Client: How does a nanobody grip a site where exposed leucines sit among charged side chains and open stretches of backbone? My target is an SRCR domain-containing protein from Percomorphaceae.

Target: FSCRSSFLVWYLLRAVRLADGDNKCSGRVEVLRHDQWGTVCDHAWDLREADVVCLELGCGLAESALHGAAFGPGKGEIWLRHVQCSGHESSLTRCAVVLQTNSYCTHEDDAGVKCSGETPPLW

Starting nanobody: QVQLVESGGGLVQAGGSLRLSCAVSGRTSSTYRMGWFRQAPGKEREFVATILWPLGLALYADSVKGRFTISRDTAKNMVFLQMNSLKIEDTALYYCAVLLSINARDVFDARSYSYWGQGTQVTVSS

Here is the predicted structure of the unmutated complex.
């Protein structure tokens, strides 16, 4: 209860969401940058990145790291083109990003996750 | 360079329990998850459980939830599968497997796992 003002600020600052999935714990991974939702490229996208997303959203562990716009293509920018996580980061936005890559991405390469759908966040 | 040795299989009555062990040796620094799969005669190898290495968070196949528990002892480089309330359908050759930190995309897919043990037989009798 002592965090009620933090509740509002924290909720408004959430930078990762899942879109167009079968449930709240699956979908295309989208990231908020510059007040605009964009997508993540599936290059180097594996269970480490998927676990970071699933855990950050209170959705348990990742079951799958999905490629090829498995939940359909998104829109807007592709904010993260070569994200690499250790699997221990508190948020996808804290993972390393390779800034100079020859990788070509379109929305046909949008990354997704399927999470186990475990317990809600304890926040 | 990772070697896995399963043990603890055997014959057990339905409703009984067994504990499987997997000793892990070799170059383990790339290990991201460890898991158990099983294969019944004439069937494909199927996922049983996986554990995040070394943190201990786990996932289970629906068919074993509430009956099986995966655990680890990182000091001894061991992974365990406690199997309770065993059913005849649990009869299979049980394999321990290692999922490396890169390029793995699906925990249920045996192809995501890079190293395998020889298996230990579990036979559940009526």
């Amino acid at each position: 209860f002592s965090c009620r003002s933090s509740f509002l600020v924290w909720y408004l600052l959430r930078a990762v969401r899942l879109a167009d999935g079968d449930n709240k714990c699956s979908g295309r991974v989208e990231v908020l940058r510059h007040d605009q939702w964009g997508t993540v490229c599936d290059h180097a996208w594996d269970l480490r990145e998927a676990d970071v997303v699933c855990l950050e959203l209170g959705c348990g562990l990742a079951e799958s790291a999905l490629h090829g716009a498995a939940f359909g293509p998104g829109k807007g920018e592709i904010w993260l083109r070569h994200v690499q996580c250790s699997g221990h980061e508190s948020s996808l936005t804290r993972c390393a990003v390779v800034l100079q890559t020859n990788s070509y991405c379109t929305h046909e390469d949008d990354a997704g996750v399927k999470c186990s759908g475990e317990t809600p966040p304890l926040w | 360079q990772v070697q896995l040795v399963e043990s603890g299989g055997g014959l057990v009555q339905a409703g009984g329990s067994l504990r499987l062990s997997c000793a892990v040796s070799g170059r383990t620094s790339s290990t991201y998850r460890m898991g158990w799969f099983r294969q019944a005669p004439g069937k494909e190898r199927e996922f049983v459980a996986t554990i995040l290495w070394p943190l201990g968070l786990a996932l289970y196949a629906d068919s074993v939830k509430g009956r099986f528990t995966i655990s680890r002892d990182t000091a001894k480089n061991m992974v365990f599968l406690q199997m309770n309330s065993l059913k005849i359908e649990d009869t299979a050759l049980y394999y321990c497997a290692v999922l490396l930190s890169i390029n793995a995309r699906d925990v249920f897919d045996a192809r995501s796992y890079s190293y395998w043990g020889q298996g230990t037989q579990v036979t559940v009798s009526s």

Consultant: It has to cover greasy patches while giving buried polar groups a partner. All structures and outcomes here come from computer prediction, with no laboratory measurement. Numbering runs sequentially along each chain, and residues are the nanobody's unless marked as the target's. Each mutant is built on and compared with the reference, the best design so far.

Client: What does P54K do? This CDR2 proline has no steady target contact.

Consultant: The modelled interface improves, making this the reference. K54 packs on target H88, and D106 gains a hydrogen bond to target S64, though L59 leaves target L61. The longer side chain probably reaches surface that proline cannot.

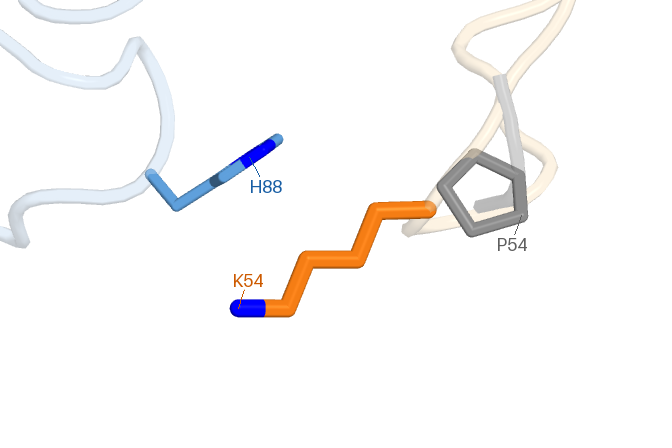
P54K near target H88, with the old side chain gray, the new one orange and target residues blue. Only one of the repeated predictions is pictured each time, with dashes for its possible hydrogen bonds; a bond that most other predictions lack is treated as absent in the text.

Client: And L52N, where the CDR2 leucine rests on target L61?

Consultant: It is predicted to be neutral, so the reference stays. N52 touches the same leucine. Neighboring contacts shift, with gains and losses that may cancel.

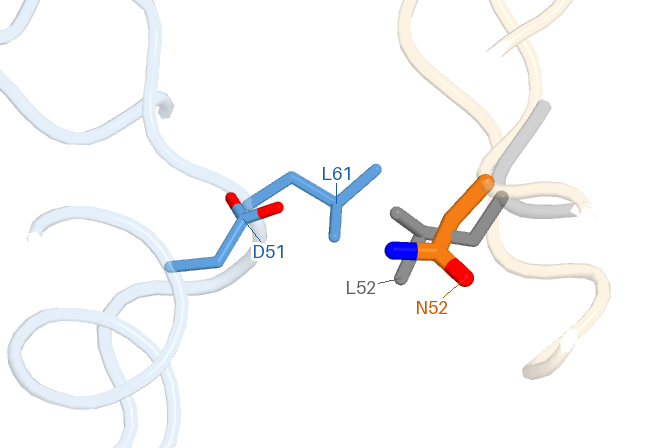
L52N with target D51 and L61.

Client: Consider K54T+L57V+L99W+D106S. In CDR2, K54 touches target H88 and L57 target L55 and L61. In CDR3, L99 touches target L47 and D106 bonds to target S64.

Consultant: The modelled interface holds level, and the mutations are dropped. T54 hydrogen-bonds to target H88, V57 and W99 keep their predecessors' partners, and S106 loses its bond. Individual effects could offset one another.

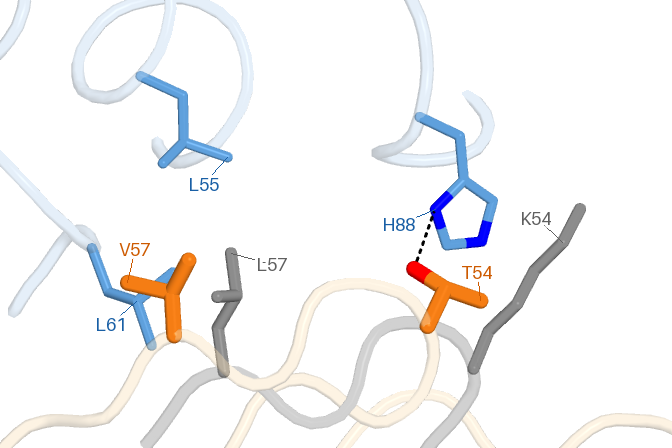
L57V and K54T with target L55, L61 and H88.

Client: What about A104M? This CDR3 alanine makes a backbone hydrogen bond with target L47.

Consultant: The modelled interface deteriorates sharply, and the nanobody has no reliable placement. With the backbones so close, there is probably little room for methionine.

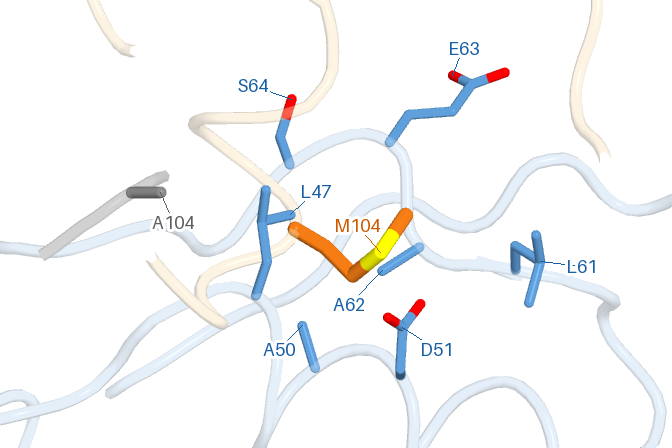
A104M overlaid on the reference pose, near target L47, D51 and A62.

Client: R33W? In CDR1, R33 forms a salt bridge with target D51 and bonds to the backbone of target A62.

Consultant: That is predicted to be strongly deleterious, leaving no trustworthy complex. Tryptophan lacks the charge and probably cannot serve both partners.

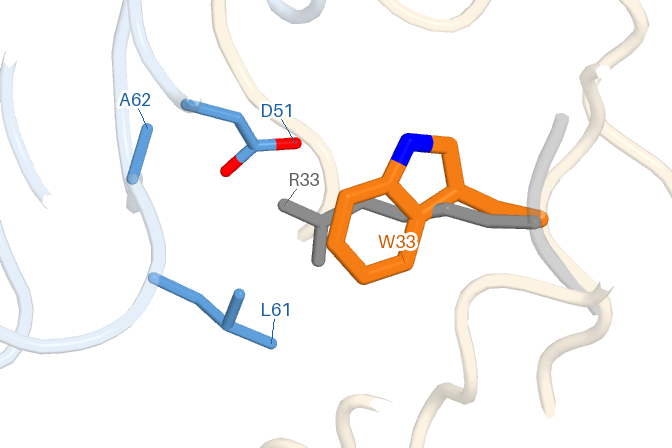
R33W overlaid on the reference pose, with target D51, L61 and A62.

Client: Take L52K+A104F+R105Q+F108Y. L52 touches target L61 and A104 bonds to target L47. Further along CDR3, R105 bonds to target H67 and the A65 backbone, and F108 lies against target E63.

Consultant: The modelled interface deteriorates severely, with no settled binding mode. Bulk at 104 is a suspect, given A104M, but the other mutations may contribute.

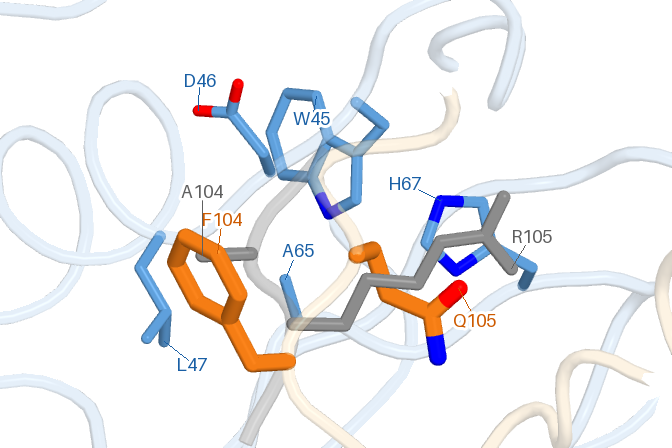
R105Q and A104F with target D46, L47, A65 and H67.

Client: How does V107T+S112D fare? Both are in CDR3. V107 packs on target L47 and E63 and pairs with the E63 backbone, while S112 has no lasting contact.

Consultant: The pair is predicted to be beneficial and becomes the reference. T107 keeps that pairing and adds hydrogen bonds to the backbone of target A62 and E63, while D112 stays clear of the target. A hydroxyl on a valine-sized side chain plausibly suits exposed backbone, although neither mutation is assessed alone.

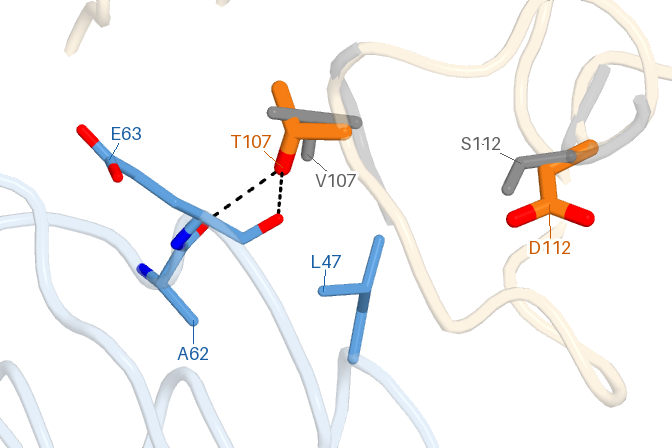
V107T and S112D with target L47, A62 and E63.

Client: And R33L+S101W+A104K+R105H? R33 holds target D51, S101 in CDR3 touches target R48, and A104 and R105 bond to target L47, A65 and H67.

Consultant: A large deterioration of the modelled interface follows, and its geometry becomes uncertain. Losing the salt bridge or crowding CDR3 could each explain it.

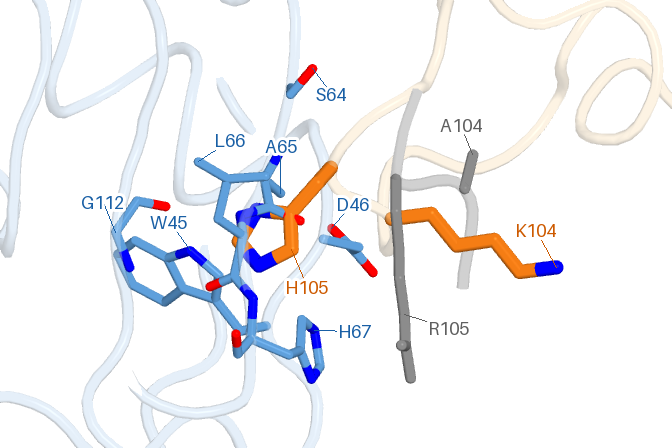
R105H and A104K overlaid on the reference pose, near target D46, A65 and H67.

Client: What of S101I alone, replacing that serine against target R48?

Consultant: It is predicted to be highly deleterious, with no dependable docking. A branched, greasy side chain may fit poorly beside the target's charged D46 and R48.

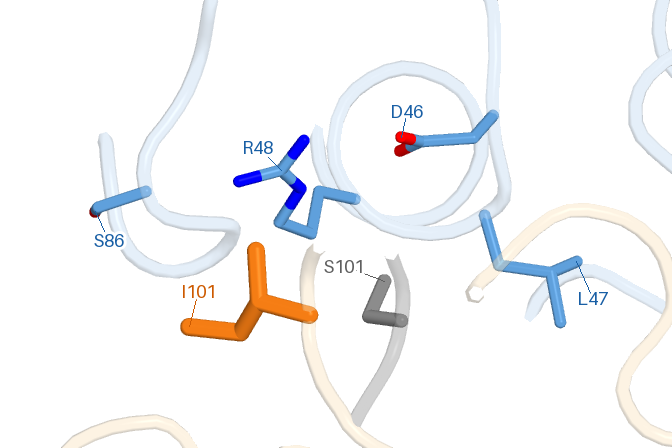
S101I overlaid on the reference pose, with target D46, L47, R48 and S86.

Client: Consider Y32L+L57G+I102H+R105M. Y32 in CDR1 bonds to target D51 and touches target R48, G87 and H88. L57 covers target L55 and L61, I102 grazes target D46 and R48, and R105 bonds to target A65 and H67.

Consultant: The modelled interface deteriorates greatly. L32 touches only target L47 and R48, G57 scarcely reaches target L61, and H102 remains marginal. M105 keeps the backbone bond but loses the one to target H67. Lost hydrogen bonds and packing probably share the blame.

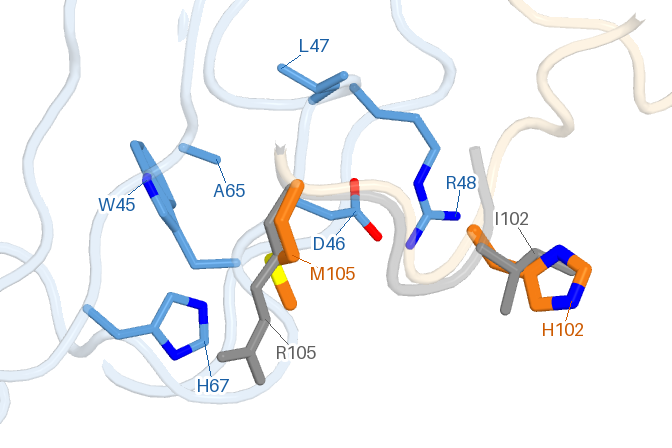
R105M and I102H with target D46, R48, A65 and H67.

Client: F108G, removing the ring that lies against target E63?

Consultant: This is predicted to be deleterious. G108 makes no steady contact. The ring probably covers the glutamate's carbon stem, and glycine may also loosen the loop.

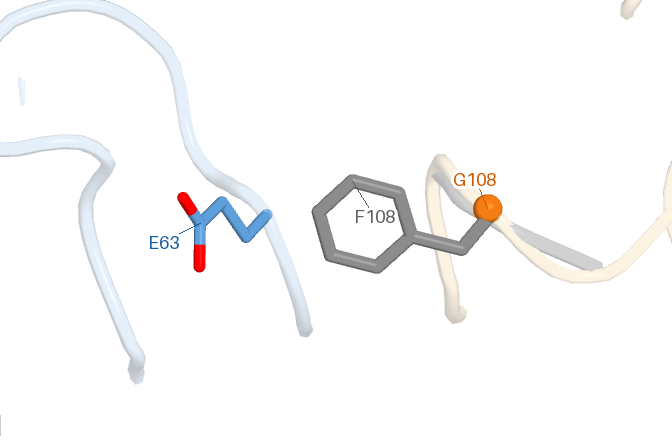
F108G with target E63.

Client: What about L55W+L57A+L100S+D109S? In CDR2, L55 touches target H88 and L57 target L55 and L61. L100 and D109 in CDR3 have no regular partner.

Consultant: The modelled interface improves, and this becomes the reference. W55 hydrogen-bonds to target H88, A57 still touches target L61, and both serines stay off the target. The indole offers a donor that leucine lacks, which may help, but credit belongs to the set.

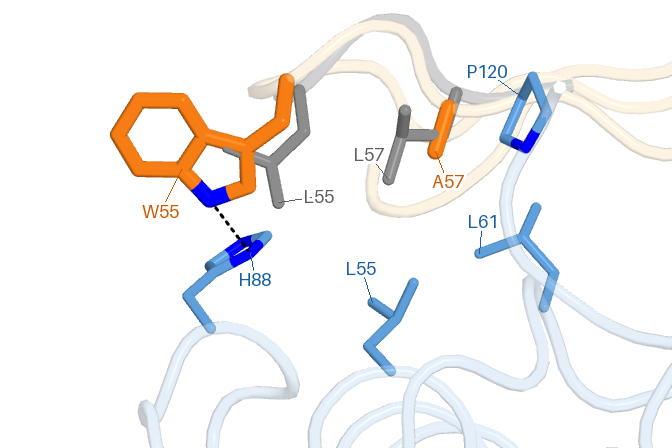
L57A and L55W with target L55, L61, H88 and P120.

Client: And K54L+L99W? K54 sits against target H88, and L99 against target L47.

Consultant: Together they are predicted to be deleterious. L54 still touches target H88 and W99 adds target R48, but R33 loses target L61 and L52 its more recent contact with target H88. Since W99 appears in an earlier neutral mutant, losing a polar residue at 54 may matter, though that is not isolated.

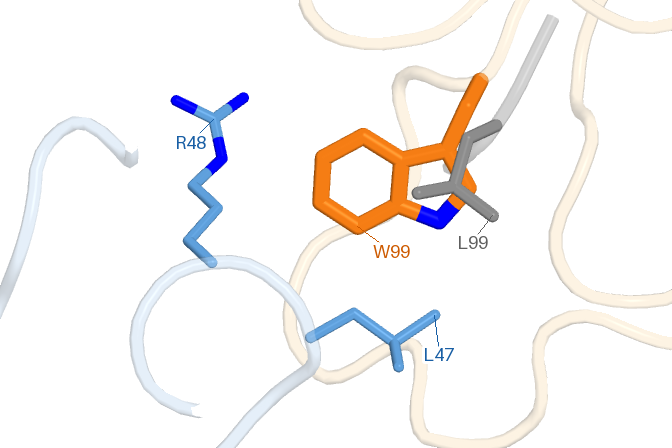
L99W with target L47 and R48.

Client: L59G? This CDR2 leucine now packs on target L61, E63 and S116.

Consultant: Here the modelled interface deteriorates. G59 only brushes target L61, and both L52 and W55 lose target H88. The leucine seems to brace the wider loop.

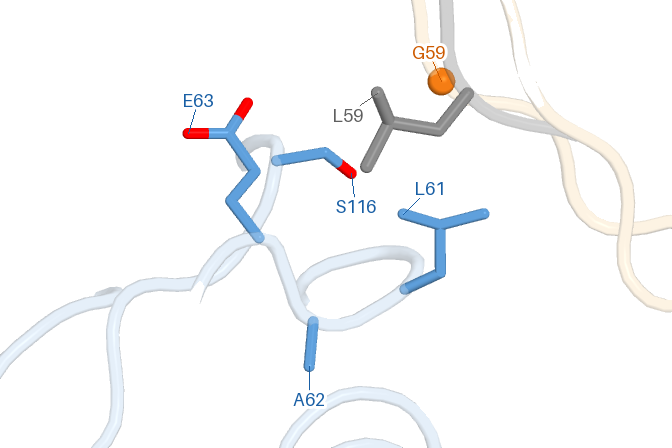
L59G with target L61, A62, E63 and S116.

Client: Take L52D+L99G+A104I+D106E. L52 touches target H88, L99 and A104 meet target L47, and D106 skims target L47, E63 and S64.

Consultant: The set is predicted to be severely deleterious, and no convincing arrangement emerges. Position 104 is again enlarged, though lost packing and added charge near an acidic surface could also hurt.

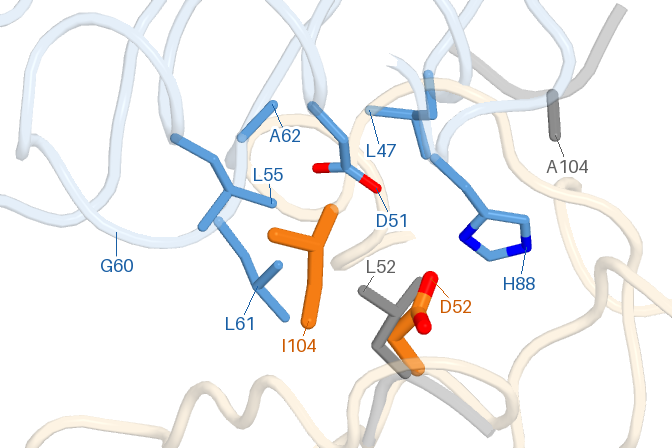
L52D and A104I overlaid on the reference pose, near target L47, D51, L61 and H88.

Client: What does A58V do, at a CDR2 position that hardly reaches target L61?

Consultant: It is predicted to be neutral and is not kept. Valine makes equally little contact, so the extra carbons probably cover nothing useful.

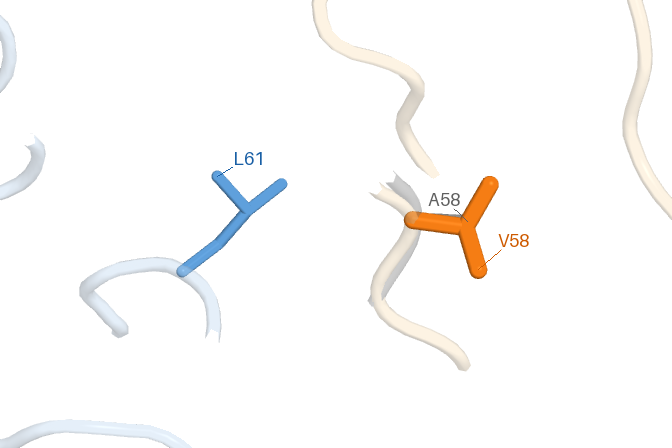
A58V with target L61.

Client: And Y32T+R33Y? Both residues bond to target D51. Y32 also bonds to the target G87 backbone, and R33 to that of target A62.

Consultant: The modelled interface deteriorates markedly. T32 has no steady contact, and Y33 hydrogen-bonds to target D51 without forming a salt bridge. New contacts elsewhere, including S30 with target H88, apparently cannot compensate.

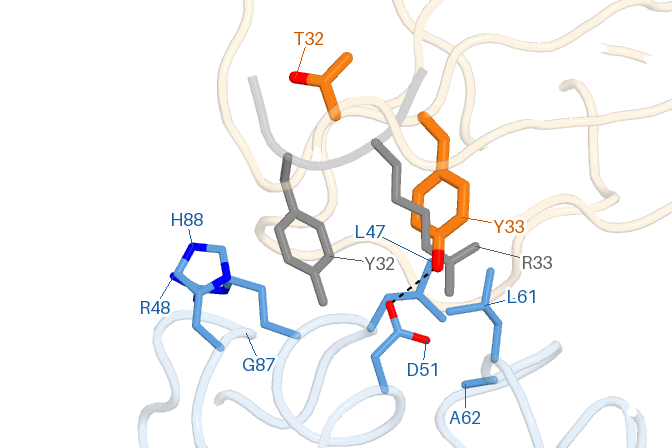
Y32T and R33Y with target R48, D51, A62, G87 and H88.

Client: Which design comes out best overall?

Consultant: The one carrying P54K+L55W+L57A+L100S+V107T+D109S+S112D. Its interface is confidently modelled and predicted to be far better than the starting one.

Final nanobody: QVQLVESGGGLVQAGGSLRLSCAVSGRTSSTYRMGWFRQAPGKEREFVATILWKWGAALYADSVKGRFTISRDTAKNMVFLQMNSLKIEDTALYYCAVLSSINARDTFSARDYSYWGQGTQVTVSS

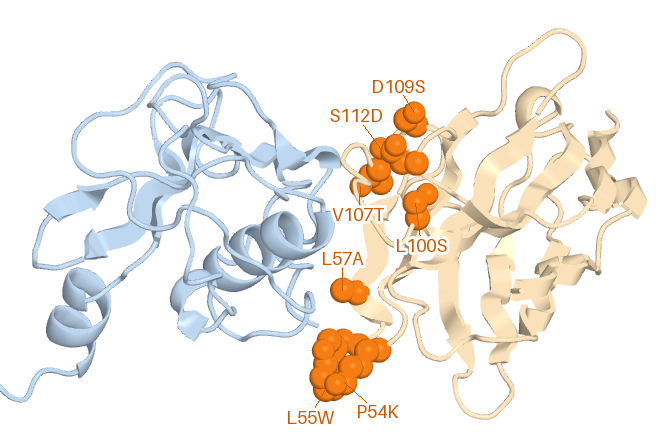
The final complex, with the target pale blue, the nanobody pale orange and side chains that differ from the start as orange spheres.

Client: So what does this target want from a binder?

Consultant: The predictions favor Y32 and a positively charged R33 around target D51. Along the target backbone they favor a small A104 at L47, a hydroxyl-bearing T107 at A62 and E63, and R105 reaching A65 and H67, though the last two are judged only in combinations. L59 and F108 supply hydrophobic cover around target L61 and E63, as L99 does at target L47. Near target H88, they favor long side chains with polar groups, such as K54 and W55. They argue against bulk at 101 or 104, trimming 59 or 108 to glycine, and giving up the salt bridge at 33.